Client: What is the target?

Consultant: It is a protein containing an NPR central domain, from the grass Aegilops tauschii subsp. strangulata. The sequence may cover just one domain.

Client: Here is the target sequence: LAPCHTCELCKQLAGMVEKASIEDVMKVLMASRKQDLHQLWNTCSHLVAKSGLPPEVLAKHLPLDVVAKIDDLRLKSSMSRRS

And here is the starting binder, a 120-residue nanobody: QVKLQQSGGGLVQPGGSLRLSCAASESISSAPRSGWYRQAPGNQRELVATILGSGVPLYADSVKGRFTISRDNAKNTVYLQMNNLEPGDTAVYYCNLKSASKESGIHAYWGQGTQVTVSS

Predicted starting complex, target first:
Amino acid sequence: LAPCHTCELCKQLAGMVEKASIEDVMKVLMASRKQDLHQLWNTCSHLVAKSGLPPEVLAKHLPLDVVAKIDDLRLKSSMSRRS
Amino acid sequence: QVKLQQSGGGLVQPGGSLRLSCAASESISSAPRSGWYRQAPGNQRELVATILGSGVPLYADSVKGRFTISRDNAKNTVYLQMNNLEPGDTAVYYCNLKSASKESGIHAYWGQGTQVTVSS
Repeated sequence: LAPCHTCELCKQLAGMVEKASIEDVMKVLMASRKQDLHQLWNTCSHLVAKSGLPPEVLAKHLPLDVVAKIDDLRLKSSMSRRS
Repeated sequence: QVKLQQSGGGLVQPGGSLRLSCAASESISSAPRSGWYRQAPGNQRELVATILGSGVPLYADSVKGRFTISRDNAKNTVYLQMNNLEPGDTAVYYCNLKSASKESGIHAYWGQGTQVTVSS
């Protein structure tokens, strides 16, 4: 059968990171890239983008290319998608 | 459609300086994010300097204190000042601009690349 357990586990992990500290979210973000876990990556990156942490603080914990991707999400969120 | 024209590369001795320019064909005031990437043979393209959408400049550790990114919206140009160059800075450098729009999301524009060679 298809990997339904994988979909359910990814859903549970996403729910757990939404309640985690932002420092733990950033650690999970980096692990999700290394393991190519796209759903978890998307959840964590949006949480970091919404956190309001200054880019200088993000750069202390994340590689520059990841900080730039967080900035992409922040740029995107500043534009309305309804119009 | 925005076109980016790069200039300013070349051959330089270690310890020397170069200033890269990246001129846009249209106004860059609506494209707040700019950056410089480099790619040496056998390596992946890496981001070395960026001005984020907020206006904050950030640098890779390998170039901090030696490289400075800037932009001049009146001239529609992004610059990378590279000082105290080392052989390890040898690469093709690419400028990048990113903008956002309601219809299309994030748009990325790339320059053609310019070779920087630092040799003793």

Where do they meet?

Consultant: On a mostly helical stretch of the target, from P55 to R82. It offers nonpolar side chains such as L64, L75 and M79, with acidic D71 and D72 in the middle. Every structure and binding effect I describe is a computational prediction, not a measurement. Numbering is sequential along each chain, with no antibody scheme.

Client: How does the starting binder sit there?

Consultant: Its R33, in CDR1, forms salt bridges with target D71 and D72, and K98 also pairs with D72. CDR2 and framework L47 cover the end around target P55 and L64, while CDR3 reaches L75, K76 and M79.

Client: Each round tests a swap in the binder against the current lead, initially this design. Does I106L, in CDR3, enhance affinity, reduce it or leave it alone?

Consultant: It is predicted to enhance affinity. Isoleucine rests against target L75 and K76; leucine keeps both and adds D72. Branching farther from the backbone may let it fit the helix better. I106L carries forward in the current lead.

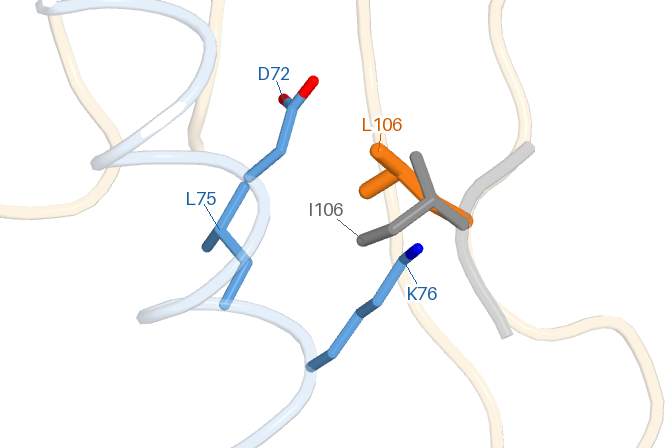
I106L beside target D72, L75 and K76, with the old side chain gray, the new one orange and target residues blue. Here and below, any dashes link polar atoms that lie close in one sampled model; only those that persist from model to model count as bonds in the text.

Client: Would G105D, next door, make the binder better?

Consultant: Probably not; the prediction looks worse. Glycine has no lasting contact, and aspartate gains a salt bridge to target K76. But binder R33 loses its bridge to D71 and its hydrogen bond to the A68 backbone, so the new pair may come at the expense of more useful ones.

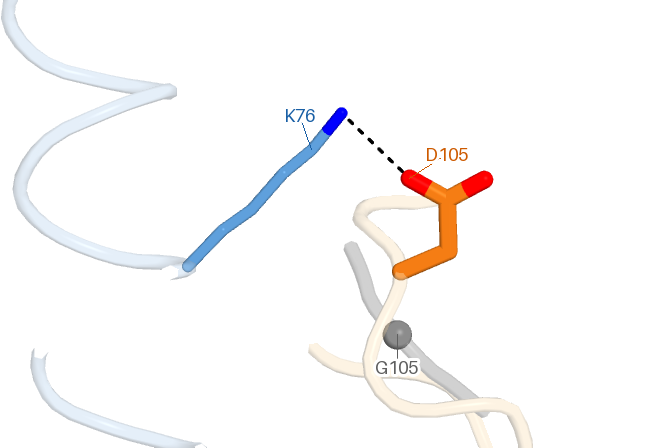
G105D with target K76.

Client: If the binder carried L58N, in CDR2, would binding get stronger?

Consultant: No, it is expected to weaken. Leucine lies against target A59 and L64, whereas asparagine only grazes that area, and binder L52 and G53 lose contact with D71. A polar amide seems poorly suited to this largely nonpolar patch.

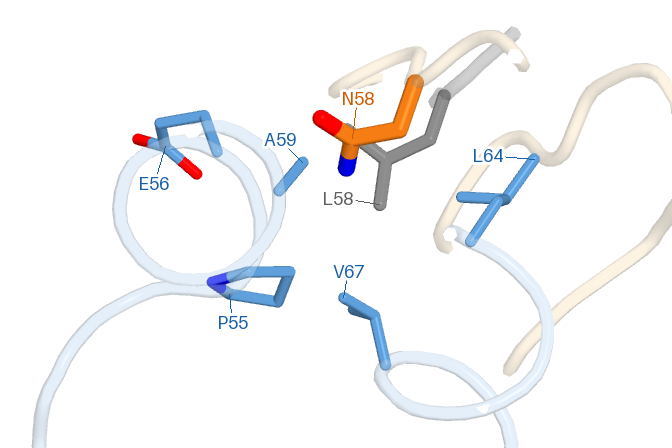
L58N among target P55, E56, A59, L64 and V67.

Client: How would you classify A100D, in CDR3?

Consultant: As affinity-reducing, by prediction. Both side chains touch target M79, but aspartate puts a charge against that greasy residue, which is probably costly. Binder R33 also lets go of D71 and the A68 backbone.

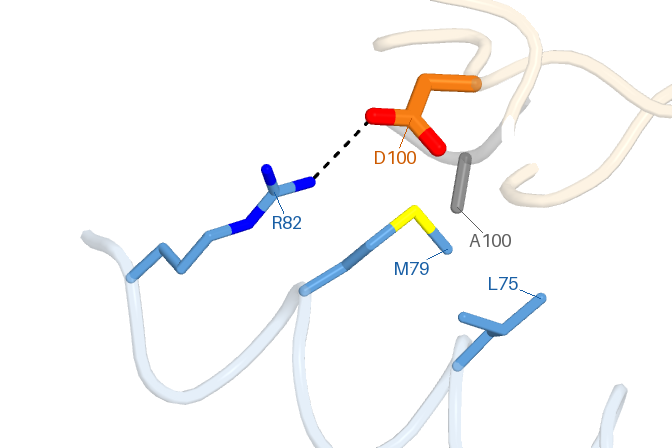
A100D near target L75, M79 and R82.

Client: Would L58A be an improvement?

Consultant: Probably not; predicted binding looks unchanged. Alanine gives up target A59 and just brushes L64, and binder V56 leaves E56. Leucine's contacts thus appear dispensable, suggesting that asparagine's trouble is its polarity more than lost packing. The current lead keeps leucine.

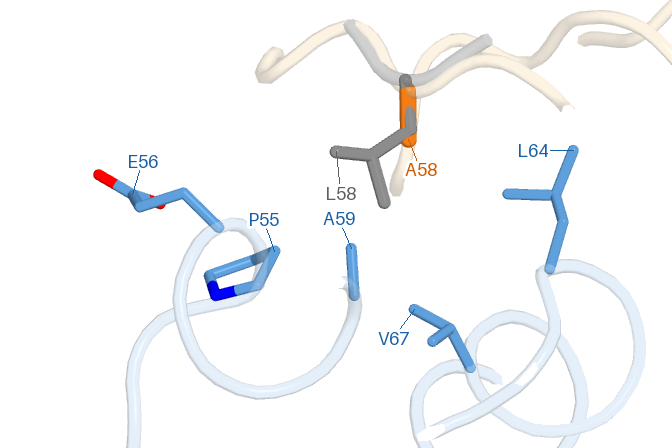
L58A with target P55, E56, A59, L64 and V67.

Client: With R33S, would the binder hold more tightly?

Consultant: No, modelled binding weakens. Arginine bridges target D71 and D72 and hydrogen-bonds to the A68 backbone. Serine offers only hydrogen bonding to D72, and binder L106 slips off L75. A short, neutral side chain apparently cannot replace that reach and charge.

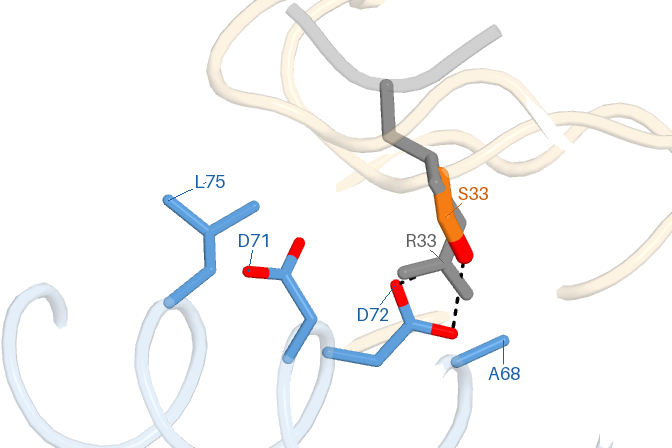
R33S facing target A68, D71, D72 and L75.

Client: Where does S101R, in CDR3, fall: enhancing, reducing or neutral?

Consultant: Reducing, in the prediction. Serine and arginine both merely skim target M79, and binder R33 loses its packing against D71. The contacts offer little explanation.

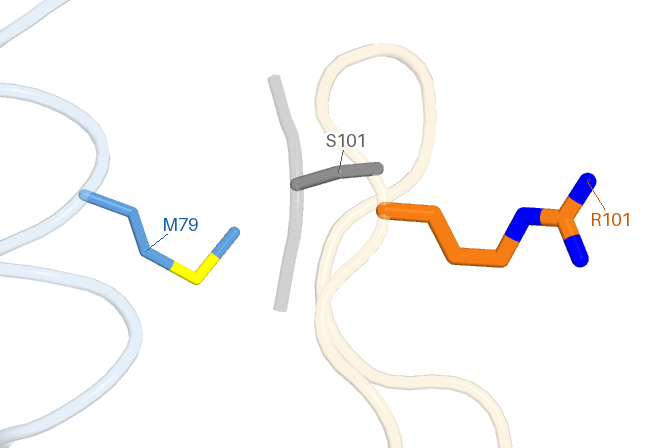
S101R near target M79.

Client: Would R33M make a better binder?

Consultant: Probably not; it is predicted to be worse. Methionine settles against target L64 and A68 in place of arginine's salt bridges. The binder shifts position, and its K98 loses D72 too. Together with serine, this suggests that the positive charge matters, and length alone is not enough.

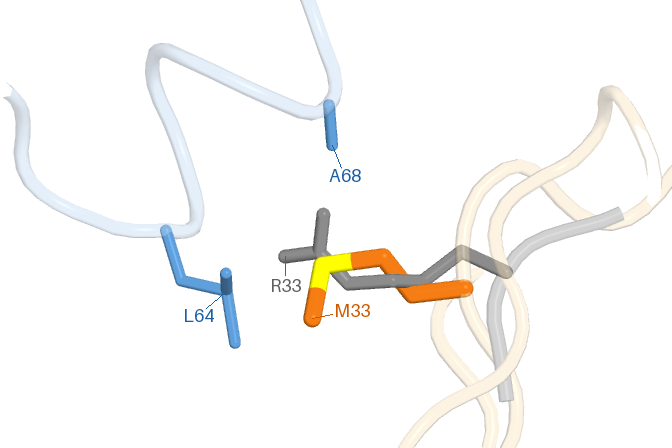
R33M with target L64 and A68, the old binder overlaid on the new pose.

Client: If the binder had L58Y, would binding strengthen?

Consultant: No, it is predicted to weaken sharply. Tyrosine touches target P55, E56 and A59 and hydrogen-bonds to the E56 backbone, but gives up L64, while binder V56 loses E56. Since alanine is tolerated, the likelier problem is accommodating a bulky, polar-tipped ring. A new hydrogen bond need not mean a better design.

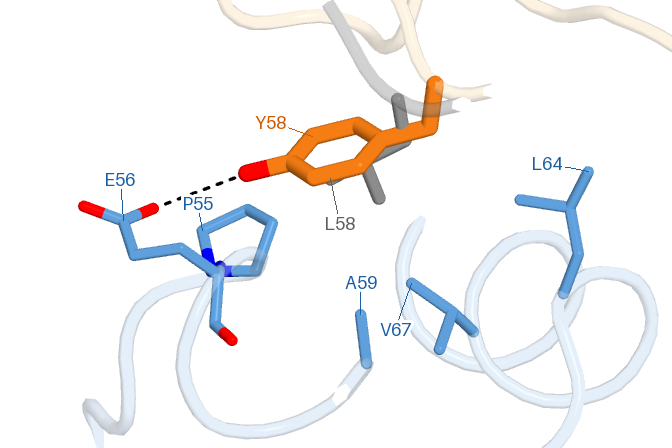
L58Y among target P55, E56, A59, L64 and V67.

Client: What class does S101G belong in?

Consultant: The computed effect is affinity-reducing. Serine's faint touch on target M79 disappears, and although binder L106 picks up M79, R33 loses D71 and the A68 backbone. With arginine also worse here, serine may help shape the loop, though that is an inference.

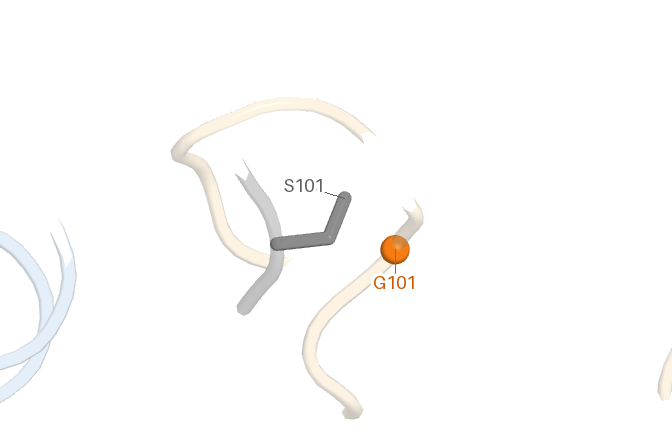
S101G, with the old binder overlaid on the new pose and no target residue near enough to draw.

Client: Would S54Q, in CDR2, help?

Consultant: Probably not; the modelled result is about the same. Serine lightly brushes target P55 and D71, and glutamine makes no lasting contact. Binder L58 gains P55 and E56 while R33 loses some packing on D71. This position seems to contribute little.

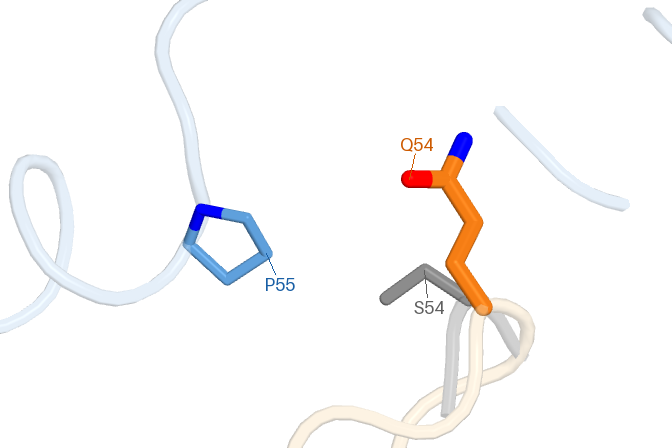
S54Q near target P55.

Client: If the binder carried G53K, also in CDR2, would binding get stronger?

Consultant: Yes, it is predicted to get stronger. Glycine's backbone hydrogen bond to target D71 goes, and lysine finds no steady partner. Elsewhere, binder P32 gains L75, and L58 trades A59 for P55 and E56, while L52 loses D71 and R33 its bond to A68. Extra positive charge near an acidic site or a reseated loop might help, but the contacts don't settle it. G53K joins I106L in the current lead.

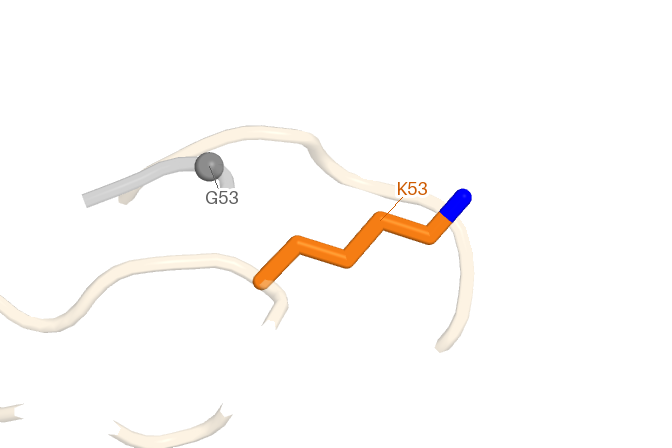
G53K, with the old binder overlaid on the new pose and no target residue within drawing range.

Client: How do you classify E103I, in CDR3?

Consultant: Neutral, as predicted. Neither glutamate nor isoleucine engages the target, which probably explains why so large a chemical change matters so little.

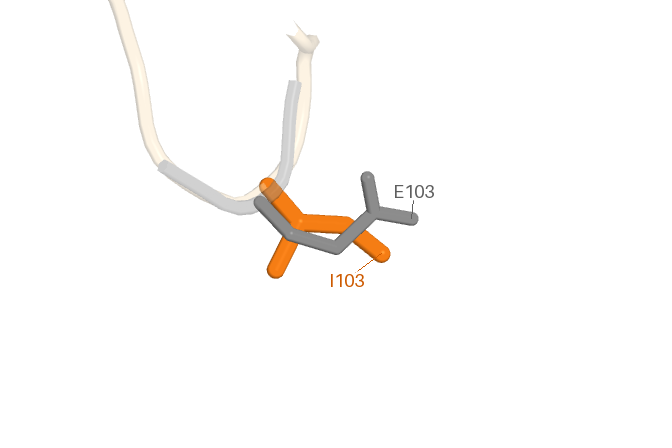
E103I, with no target residue close enough to show.

Client: Would Y59F, in CDR2, improve the binder?

Consultant: Probably not; the prediction looks unchanged. Either ring only grazes target L64, so tyrosine's hydroxyl appears unimportant here.

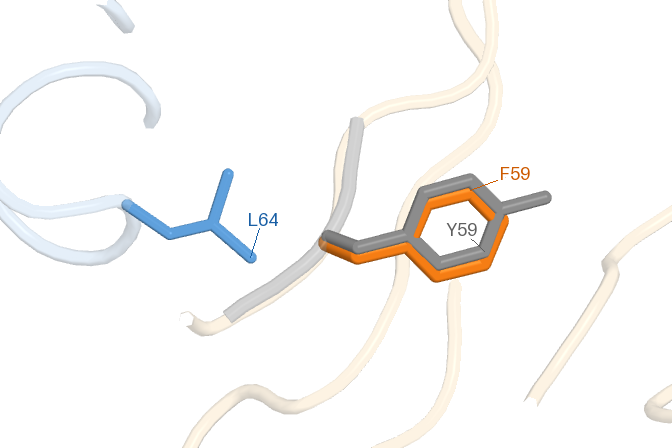
Y59F beside target L64.

Client: Would binding be stronger with A100I?

Consultant: No, it is expected to stay about the same. Isoleucine keeps alanine's contact with target M79 and adds L75, to no clear benefit. There seems to be room here, which points to charge rather than size as aspartate's drawback. Alanine stays.

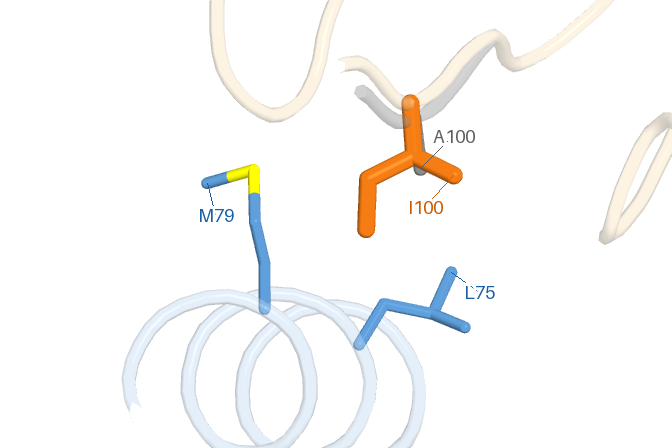
A100I with target L75 and M79.

Client: Is L52F, in CDR2, enhancing, reducing or neutral?

Consultant: Affinity-enhancing, according to the prediction. In the current lead, leucine touches only target P55. Phenylalanine spans P55 and D71, and binder L58 regains A59. Aromatic rings often sit well against proline, and the larger side chain may fill the space toward D71. L52F carries forward with I106L and G53K.

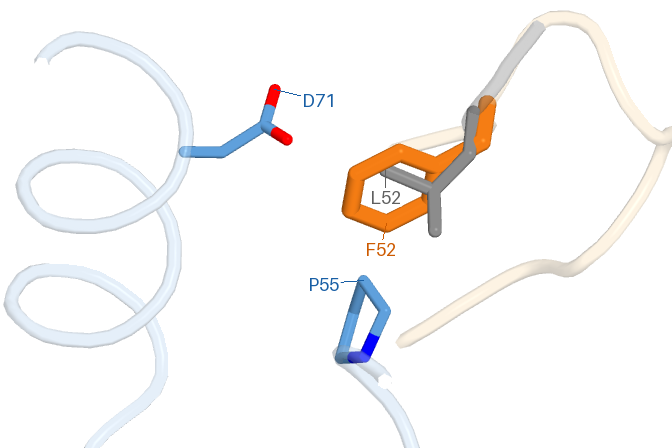
L52F with target P55 and D71.

Client: Would E103I make this updated lead better?

Consultant: Probably not; again the prediction is unchanged. Both side chains remain out of contact with the target, so glutamate stays.

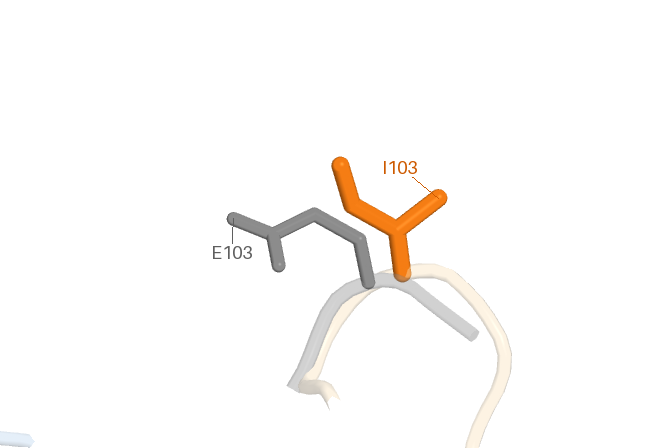
E103I in the updated lead, with no target residue near enough to draw.

Client: If the binder carried L58R, would it bind more strongly?

Consultant: No, predicted binding weakens. Leucine now covers target P55, E56, A59 and L64. Arginine keeps only E56, without forming a salt bridge, and gains elsewhere, such as binder F52 reaching V67, don't compensate. This patch again seems to disfavor polar or bulky side chains.

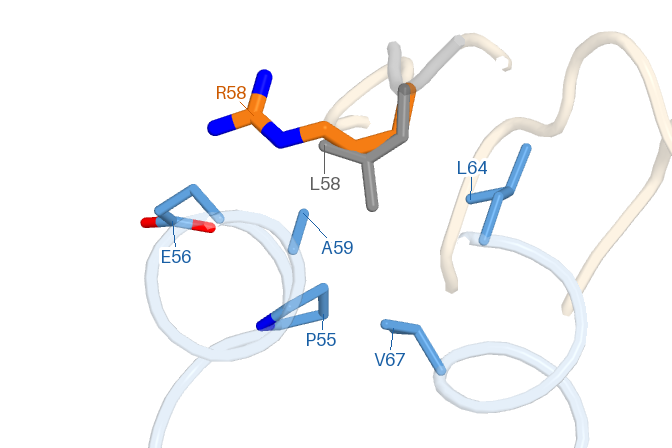
L58R among target P55, E56, A59, L64 and V67.

Client: How would you classify K102Q, in CDR3?

Consultant: Its predicted effect is neutral. Lysine lies against target R82, close to a like charge. Glutamine keeps the contact, removes that repulsion and hydrogen-bonds to the backbones of M79 and R82. Perhaps water at this edge of the site mutes both effects. The current lead keeps lysine.

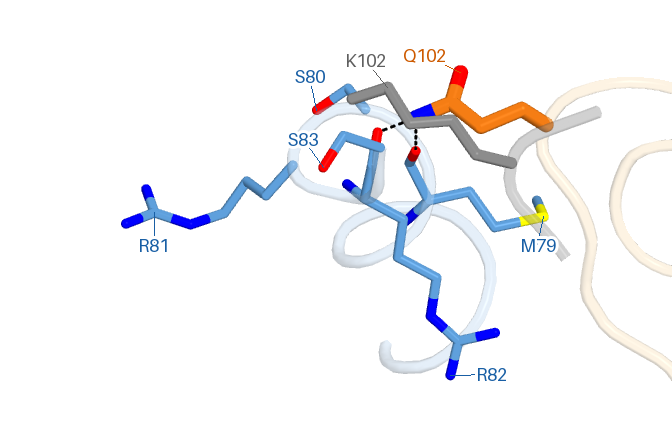
K102Q beside target M79, S80, R81, R82 and S83.

Client: Which design comes out best overall?

Consultant: The one carrying L52F, G53K and I106L. It is predicted to be far better than the start, and its modelled interface is confident.

Its sequence is: QVKLQQSGGGLVQPGGSLRLSCAASESISSAPRSGWYRQAPGNQRELVATIFKSGVPLYADSVKGRFTISRDNAKNTVYLQMNNLEPGDTAVYYCNLKSASKESGLHAYWGQGTQVTVSS

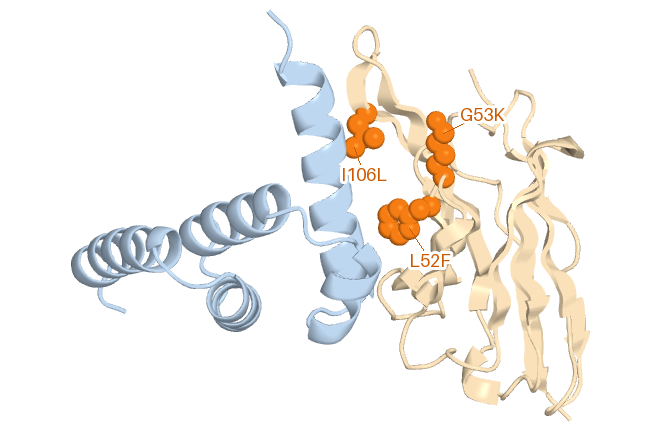
The final complex, with the target pale blue, the binder pale orange and the side chains that differ from the start as orange spheres.

Client: What does this target want from a binder?

Consultant: The predictions favor positive charge facing target D71 and D72, supplied by binder R33 and K98, though only R33 is tested by swaps. Around that center they favor well-fitted nonpolar side chains: F52 against target P55 and D71, L106 along D72, L75 and K76, and leucine or alanine at binder position 58. Binder P32 and L47 add packing on L75 and L64. Lysine is preferred to glycine at binder position 53, for uncertain reasons, while 54, 59, 102 and 103 tolerate the swaps tried.

They disfavor replacing R33 or S101, putting polar or bulky residues at 58, and adding aspartate at 100 or 105. A new contact is no guarantee of predicted gain, especially when R33 loses its salt bridge to target D71 along the way.